Our target is the archaeal 50S ribosomal protein L38e, a component of the large ribosomal subunit. The site we're looking at has two parts: strands rich in lysine and arginine, and neighbouring loops that present proline, methionine and tyrosine side chains.

Here is the target's sequence: MFYSTINPARCPDRPMPAEISNTDKFITLSETASECRVKRQKDIVKLKLRTPRQLYTYKVKVERADDIIRRLKCEIVEV

And here is our starting design, a helical minibinder of 74 residues: GPPKEELSDDEIDDAVEQLVIELEQASPAQAVRIINYYQSWWTKNSMRKILELALKKIKDKNIRAVIIAALNQL

The two are predicted to dock like this:
Amino acid sequence: MFYSTINPARCPDRPMPAEISNTDKFITLSETASECRVKRQKDIVKLKLRTPRQLYTYKVKVERADDIIRRLKCEIVEV
Amino acid sequence: GPPKEELSDDEIDDAVEQLVIELEQASPAQAVRIINYYQSWWTKNSMRKILELALKKIKDKNIRAVIIAALNQL
């Protein structure tokens, strides 16, 4: 997709997954995702929504991960 | 331009996943532009790792050729 509309001097548009920090926003976005990949790390779980053009990430505490995963609207893949 | 960043292994994996999503939707010409954009952000070492991993995931022979050409130019 095109990168040209972003101001690189002010807003770093790093070619990386977009990070989300809000549970409700992440769940809403899961409605358009083909899958959510679950990467379990030491103290956090990284949730990765795959959409047609963009990967979105959400880092959550281990204790909250399963409740959030249960609410997602797409296929779940443990990695 | 801005100084290039060296990525951690976890960040390499994230960048690869994002790159693969974009390359799966791309023509060869678009793939060249996408890879050039990535290279403007990441160090040669990070970009080499990203491209090597992406090559393992991309099946389209024309896109694979773009990746290989980019690797040869690093």
């Amino acid at each position: 997709m095109f990168y040209s509309t972003i101001n690189p001097a002010r807003c770093p548009d790093r070619p990386m997954p977009a990070e989300i920090s809000n549970t409700d926003k992440f769940i809403t976005l899961s409605e358009t995702a083909s899958e959510c990949r679950v990467k379990r790390q030491k103290d956090i779980v990284k949730l990765k929504l795959r959409t047609p053009r963009q990967l979105y990430t959400y880092k959550v505490k281990v204790e909250r991960a399963d409740d959030i995963i249960r609410r997602l609207k797409c296929e779940i893949v443990e990695v | 331009g801005p100084p290039k960043e060296e990525l951690s292994d976890d960040e390499i994996d994230d960048a690869v996943e994002q790159l693969v999503i974009e390359l799966e939707q791309a023509s060869p010409a678009q793939a060249v532009r996408i890879i050039n954009y990535y290279q403007s952000w990441w160090t040669k070492n990070s970009m080499r790792k990203i491209l090597e991993l992406a090559l393992k995931k991309i099946k389209d022979k024309n896109i694979r050729a773009v990746i290989i050409a980019a690797l040869n130019q690093l």

Every structure and every effect I describe comes from computation rather than measurement. We compare each mutant with the parent, meaning the best design so far.

We begin with Ala15→Met, Gln18→Ser and Tyr38→Leu. In the binder's first helix, Ala15 grazes the target's Pro15–Met16–Pro17 loop. Gln18 rests on target Met16, Pro17 and Gln54, and hydrogen-bonds to Gln54 and the backbone of Arg53 and Leu55. Tyr38, in the second helix, lies against target Pro15. Swap in these three and the design ends up a far weaker predicted binder. It has no reliable placement on the target. Shortening the well-connected Gln18 may contribute, but we can't separate the mutations.

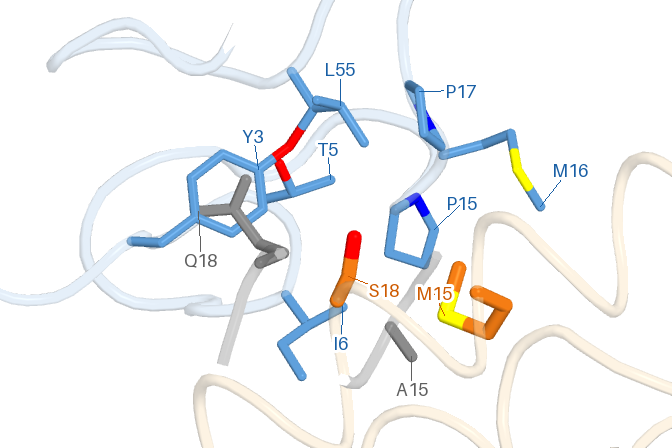
Gln18→Ser and Ala15→Met, with old side chains in gray, new ones in orange, and target residues, including Pro15, Met16 and Pro17, in blue. Each close-up shows one of several predicted models, with close polar atoms joined by dashes; the discussion ignores those that don't recur across predictions.

Next is Glu11→Asp, in the first helix, where the glutamate leans on target Met16. Basically, this pushes predicted binding nowhere, and we keep the parent. Aspartate still reaches Met16 and carries the same charge, so the extra length seems dispensable.

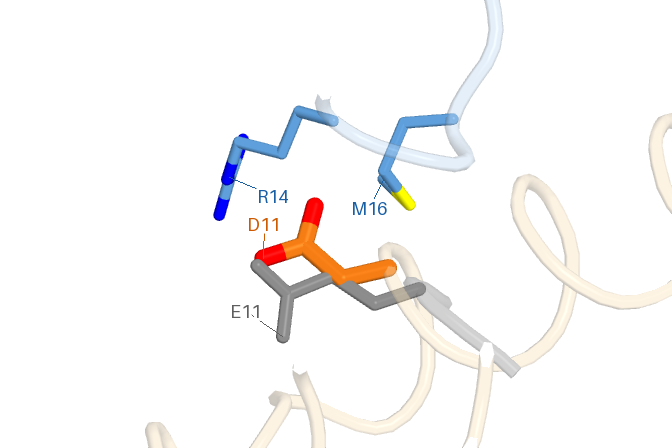
Glu11→Asp beside target Arg14 and Met16.

Now take Ile21→Gln, Glu24→Gln and Tyr37→Met. The binder's Ile21 sits against target Arg50, Arg53 and Leu55, and its Glu24 forms a salt bridge with that Arg50. Tyr37, in the second helix, contacts target Tyr3 and Pro15 and hydrogen-bonds to the target's Asp13 backbone. Where these mutations are made, predicted affinity falls sharply. No trustworthy complex emerges, perhaps because a hydrophobic contact, a charge pair and an aromatic ring all go at once.

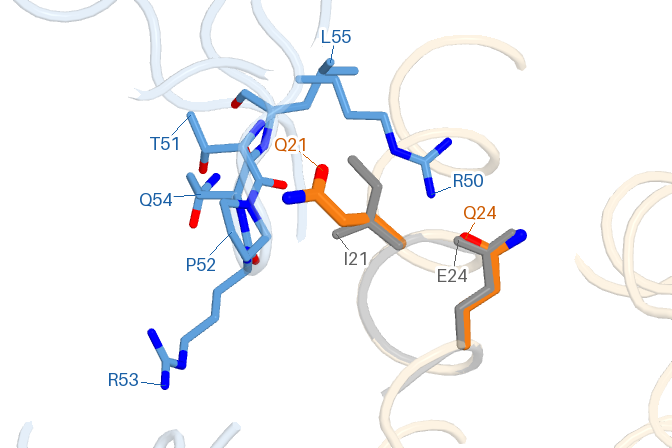
Ile21→Gln and Glu24→Gln, laid onto the parent's pose, near target Arg50, Arg53 and Leu55.

The next mutant combines Leu7→Tyr, Asp14→Gly and Tyr37→Gln. Leu7, in the binder's opening loop, only brushes target Arg14. Asp14 touches target Pro17 and pairs with Lys46 and Lys48, while Tyr37 holds the loop contacts we just saw. With these swapped in, the binder is expected to be much weaker, and its position becomes uncertain. Glycine both removes a charge and tends to loosen helices, which could compound the loss of the Tyr37 ring.

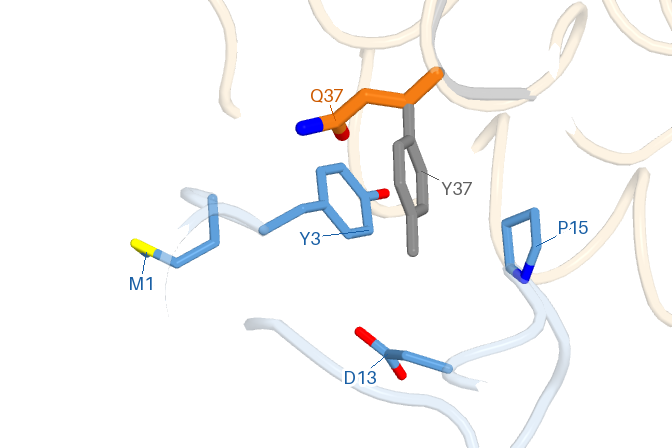
Tyr37→Gln, overlaid on the parent's pose, with target Tyr3, Asp13 and Pro15.

What about Asp13→Trp, Glu17→Asn and Tyr38→Ile? The binder's Asp13 just reaches target Lys39. Glu17 forms salt bridges with target Arg37 and Lys48 and touches Leu55, and Tyr38 covers target Pro15. Basically, the trio pushes modelled binding steeply downward. There's no dependable structure to inspect, though taking two acids away from a basic surface is a plausible cost.

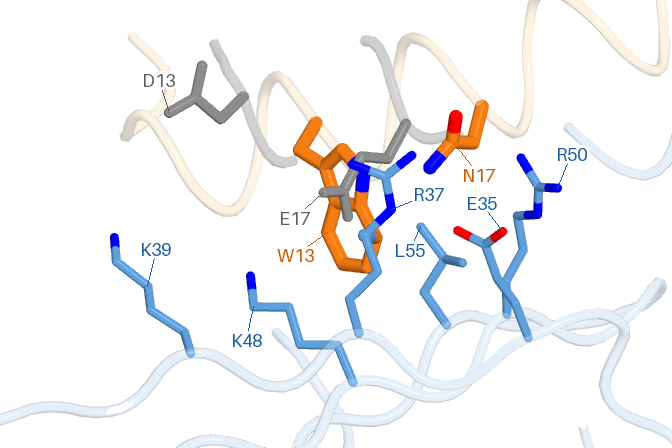
Glu17→Asn and Asp13→Trp facing target Arg37, Lys39 and Lys48.

Over in the binder's third helix we have Lys57→Glu, at a position with no consistent target contact. Where this mutation is made, predicted affinity climbs, and the mutant becomes our parent. The glutamate makes no lasting contact either, and the binder's Gln25 loses a hydrogen bond to the target's Pro52 backbone. So the contacts don't explain the gain. A more negative binder may simply suit this positive site.

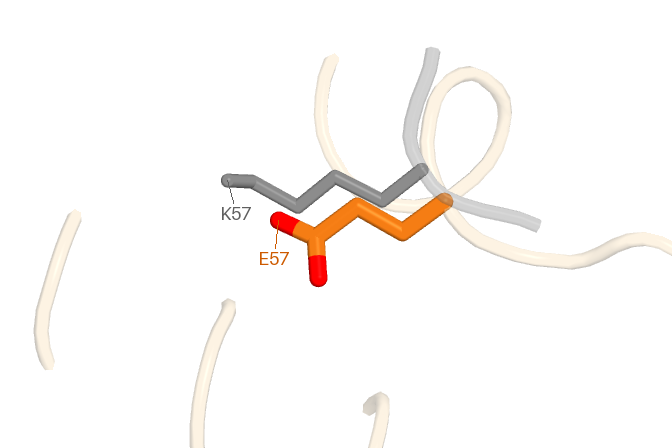
Lys57→Glu, with no target residue near enough to draw.

Carrying Glu57 forward, we try Gln18→Tyr. Remember that this glutamine touches target Met16 and Pro17 while hydrogen-bonding along the stretch from Arg53 to Leu55. Swap in tyrosine and we end up with a far weaker predicted binder. The ring lies against target Pro15, Met16, Pro17 and Leu55, but the hydrogen bonds vanish, and the binder's Ile21 loses target Arg53. Apparently, bulk can't replace an amide that both donates and accepts hydrogen bonds here.

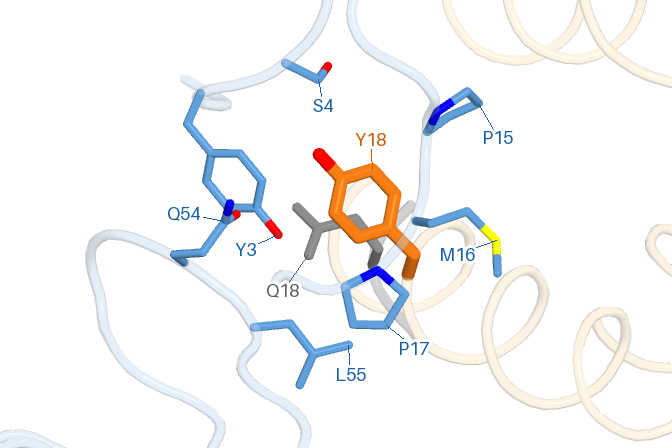
Gln18→Tyr among target Pro15, Met16, Pro17, Gln54 and Leu55.

Then come Ala15→Lys, Glu17→Asp and Trp41→Asp. Ala15 skims the loop around target Met16, Glu17 pairs with target Arg37 and Lys48, and Trp41, in the second helix, spreads across target Pro12 through Pro15. Basically, these drive computed binding a long way down. Neither Lys15 nor Asp41 holds a contact, and Asp17 keeps only target Lys48. The binder shifts, losing contacts from its Glu5, Glu11 and Asp14. Losing the broad tryptophan surface is a likely contributor, although it isn't tested alone.

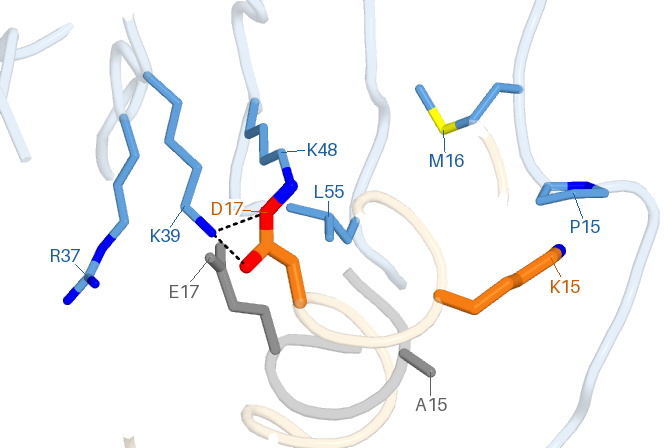
Glu17→Asp and Ala15→Lys with target Met16, Arg37 and Lys48.

Now consider Gln30→Phe, in the second helix, where the glutamine has no regular partner on the target. With this mutation made, predicted affinity is essentially preserved, and the parent stays. The new ring does settle against target Tyr3, so an added contact needn't bring a gain.

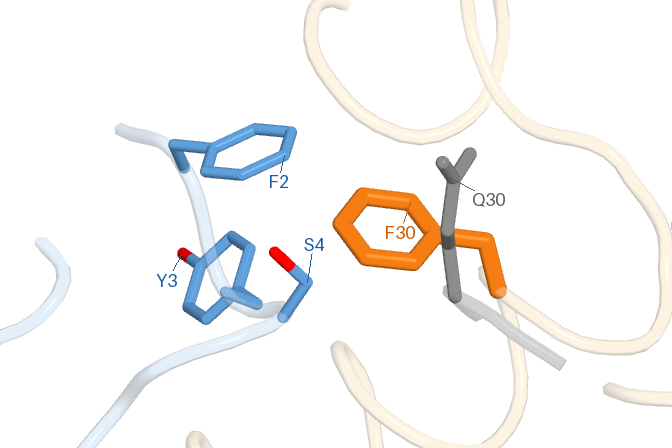
Gln30→Phe near target Phe2, Tyr3 and Ser4.

With Gln18→Ile, we again replace the amide that bonds to target Gln54 and the nearby backbone. Swap in isoleucine and the binder comes out weaker in the prediction. It touches target Met16, Pro17 and Leu55, but its side chain can't hydrogen-bond. Its neighbours adjust: Ile21 trades target Arg53 for Tyr3, and Glu17 takes over target Arg50 from Glu24. As with tyrosine, packing seems a poor substitute for glutamine's polar contacts.

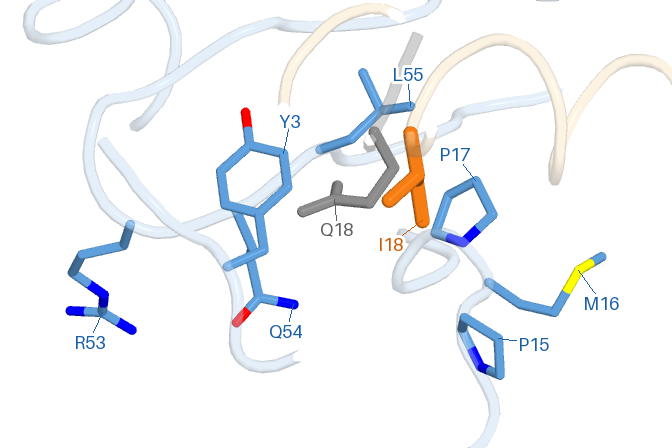
Gln18→Ile with target Met16, Pro17, Gln54 and Leu55.

Our next combination is Glu17→Ala, Glu22→Ser and Tyr37→Phe. Glu17 bridges to target Arg37 and Lys48, Glu22 in this parent only grazes target Met1, Tyr3 and Arg53, and Tyr37 bonds to the target's Asp13 backbone. Basically, the set sends expected binding sharply downward. No clear binding arrangement remains. Alanine can't form salt bridges and phenylalanine lacks the hydroxyl, so either loss could matter, as could the charge removed at position 22.

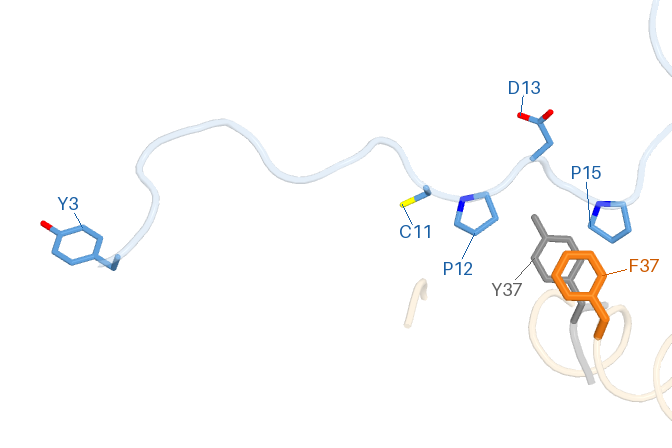
Tyr37→Phe beside target Tyr3, Cys11, Asp13 and Pro15.

Let's turn to Glu22→Arg, Glu24→His and Gln30→Met. Of the three original binder residues, only Glu24 has a firm partner, target Arg50. Where these are made, modelled affinity drops. Arg22 hydrogen-bonds to target Gln54, while the binder's Gln18 stops packing against it, and neither His24 nor Met30 finds a stable contact. The missing salt bridge and the more positive charge may outweigh the new bond.

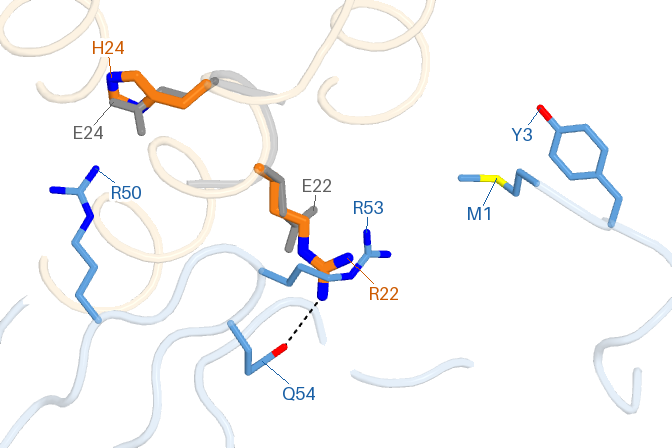
Glu22→Arg and Glu24→His near target Arg50, Arg53 and Gln54.

Another mutant carries Glu5→Tyr, Asp14→Gly and Glu22→Tyr. Glu5, in the opening loop, pairs with target Arg14. Asp14 pairs with target Lys46 and Lys48, and Glu22 lightly touches the area around target Tyr3. Swap these in and predicted binding ends up far weaker, with no convincing docked structure. Stripping three acids probably hurts. Both mutants containing Gly14 fare badly, but neither isolates it.

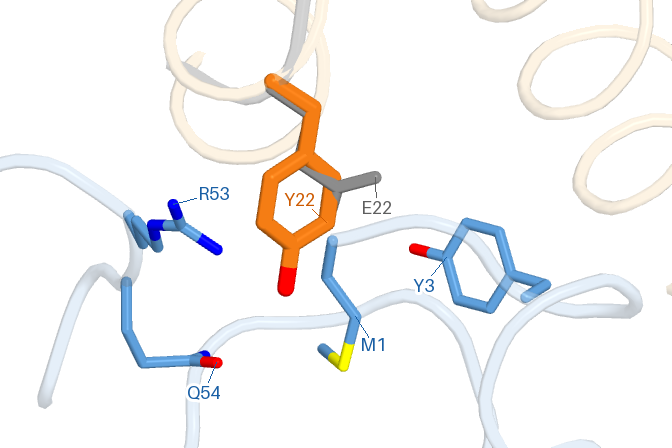
Glu22→Tyr, placed on the parent's pose, with target Met1, Tyr3 and Arg53.

Now for Asp13→Glu, in the first helix. In the current parent, this aspartate forms a salt bridge with target Lys39. Basically, the mutation pushes predicted binding upward, giving us a new parent. Glutamate keeps that bridge, lies along Lys39 and also pairs with target Lys48. One extra methylene seems to let the same charge serve both lysines.

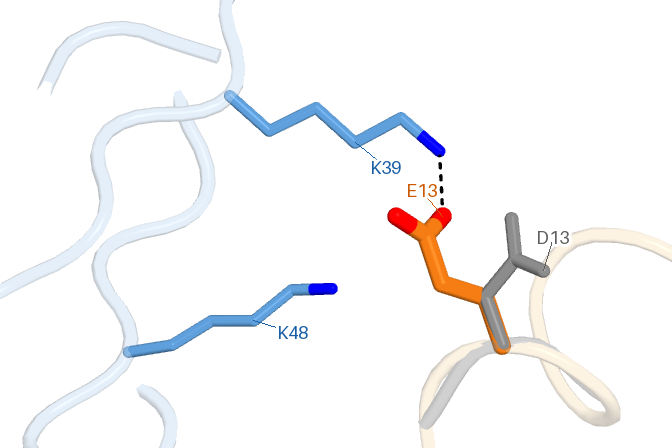
Asp13→Glu with target Lys39 and Lys48.

With Glu13 and Glu57 in place, we try Asp10→Trp. This aspartate, early in the first helix, pairs with target Lys39 and Lys46 and hydrogen-bonds to Gln41. Where tryptophan replaces it, computed affinity plunges. The ring scarcely reaches target Gln41, the position's salt bridges disappear, and the binder's Asp14 loses target Lys48. A large neutral group appears ill suited to this cluster of charges.

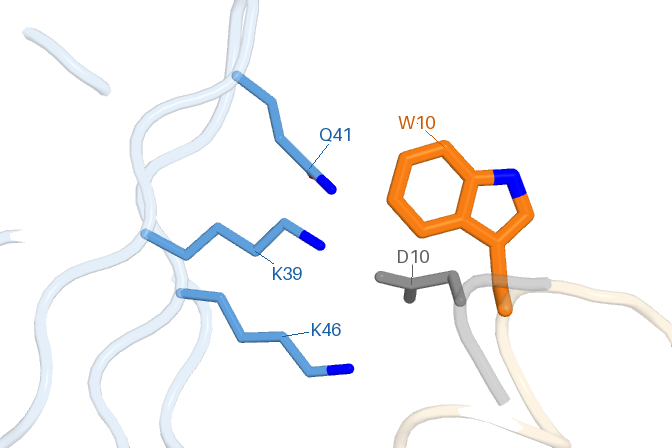
Asp10→Trp near target Lys39, Gln41 and Lys46.

Next, Asp10→Arg comes with Trp41→Tyr and Trp42→Phe. Asp10 has those same lysine partners, while the two tryptophans together cover the target loop from Asp13 to Met16. Swap in all three and the binder is predicted to end up much weaker. Tyr41 keeps its position's contacts, but Phe42 loses target Arg14. Arg10 hardly touches target Lys46, and the binder's Glu13 loses its salt bridges. Repulsion from the lysines is a reasonable suspect, though the smaller rings may contribute.

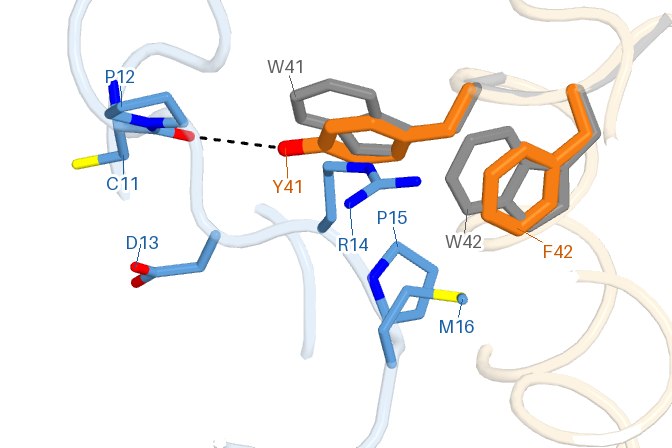
Trp41→Tyr and Trp42→Phe, with the parent laid onto the new pose, along target Cys11 through Met16.

Now we combine Glu13→Asp, Glu17→Asp and Ile21→Tyr. Glu13 pairs with target Lys39 and Lys48, Glu17 with target Arg37 and Lys48, and Ile21 rests against target Arg50 and Arg53 through Leu55. Basically, these push modelled binding upward, and the mutant becomes the parent.

Tyr21 keeps most of that packing and adds hydrogen bonds to the backbone of target Thr51 and Gln54. The acids change partners: Asp13 takes target Lys39 and Lys46, Asp17 takes Lys39 and Lys48, and the binder's Asp10 and Asp14 gain target Lys59. There are losses too, including Gln18's bond to the target's Leu55 backbone. Notice that we've reversed a helpful mutation and included one from a much poorer mutant. The tyrosine may compensate, or shorter acids may suit this arrangement; we can't tell which.

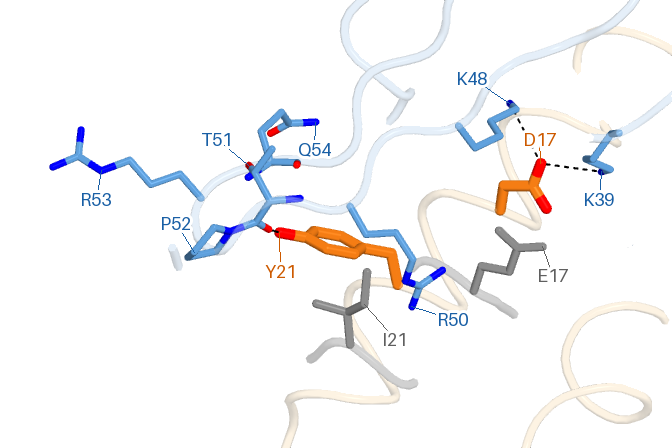
Ile21→Tyr and Glu17→Asp with target Lys39, Lys48, Arg50, Thr51 and Gln54.

On this parent we try Asp10→Trp, where the aspartate now pairs with target Lys46 and Lys59. Where the mutation is made this time, predicted affinity declines, so the parent stands. Tryptophan lies against target Gln41, Ile44 and Lys59, but can't keep the salt bridges. The binder's Asp14 also loses target Lys48, and its Asp17 trades Lys39 for Lys46. The new packing may explain why the penalty is smaller than before.

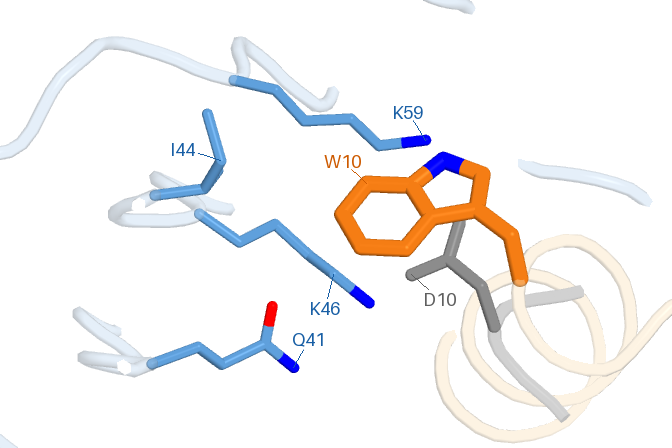
Asp10→Trp beside target Gln41, Ile44, Lys46 and Lys59.

So the best design overall differs from the start by Glu17→Asp, Ile21→Tyr and Lys57→Glu. It is predicted to bind far better than the start, with a confidently modelled interface.

Here is its sequence: GPPKEELSDDEIDDAVDQLVYELEQASPAQAVRIINYYQSWWTKNSMRKILELALKEIKDKNIRAVIIAALNQL

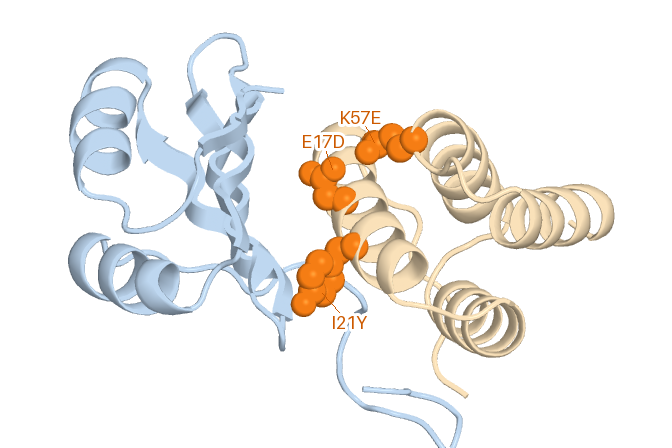
The whole final complex, with the target in pale blue, the binder in pale orange, and side chains that differ from the start as orange spheres.

What does this target want from a binder? The predictions favor a stripe of acids along the first helix, at positions 10, 13, 14 and 17, facing target Lys39, Lys46, Lys48 and Lys59. The preferred length of those acids seems to depend on their neighbours. On either side, the binder's Glu5 and Glu11 pair with target Arg14, and its Glu24 with target Arg50. Glutamate is also favored over lysine at binder position 57, away from the interface.

In the middle, the predictions favor glutamine at position 18, hydrogen-bonding to target Gln54. The best design has tyrosine at 21, combining packing with backbone hydrogen bonds, although that change is only tested in company. The binder's aromatic Tyr37, Tyr38, Trp41 and Trp42 cover the loop around target Pro15, and every mutant that alters them, always alongside other changes, is predicted to bind far worse.

The computed results argue against removing or reversing the acidic charges, putting tryptophan at position 10, trading Gln18's hydrogen bonds for hydrophobic packing, or thinning that aromatic cover.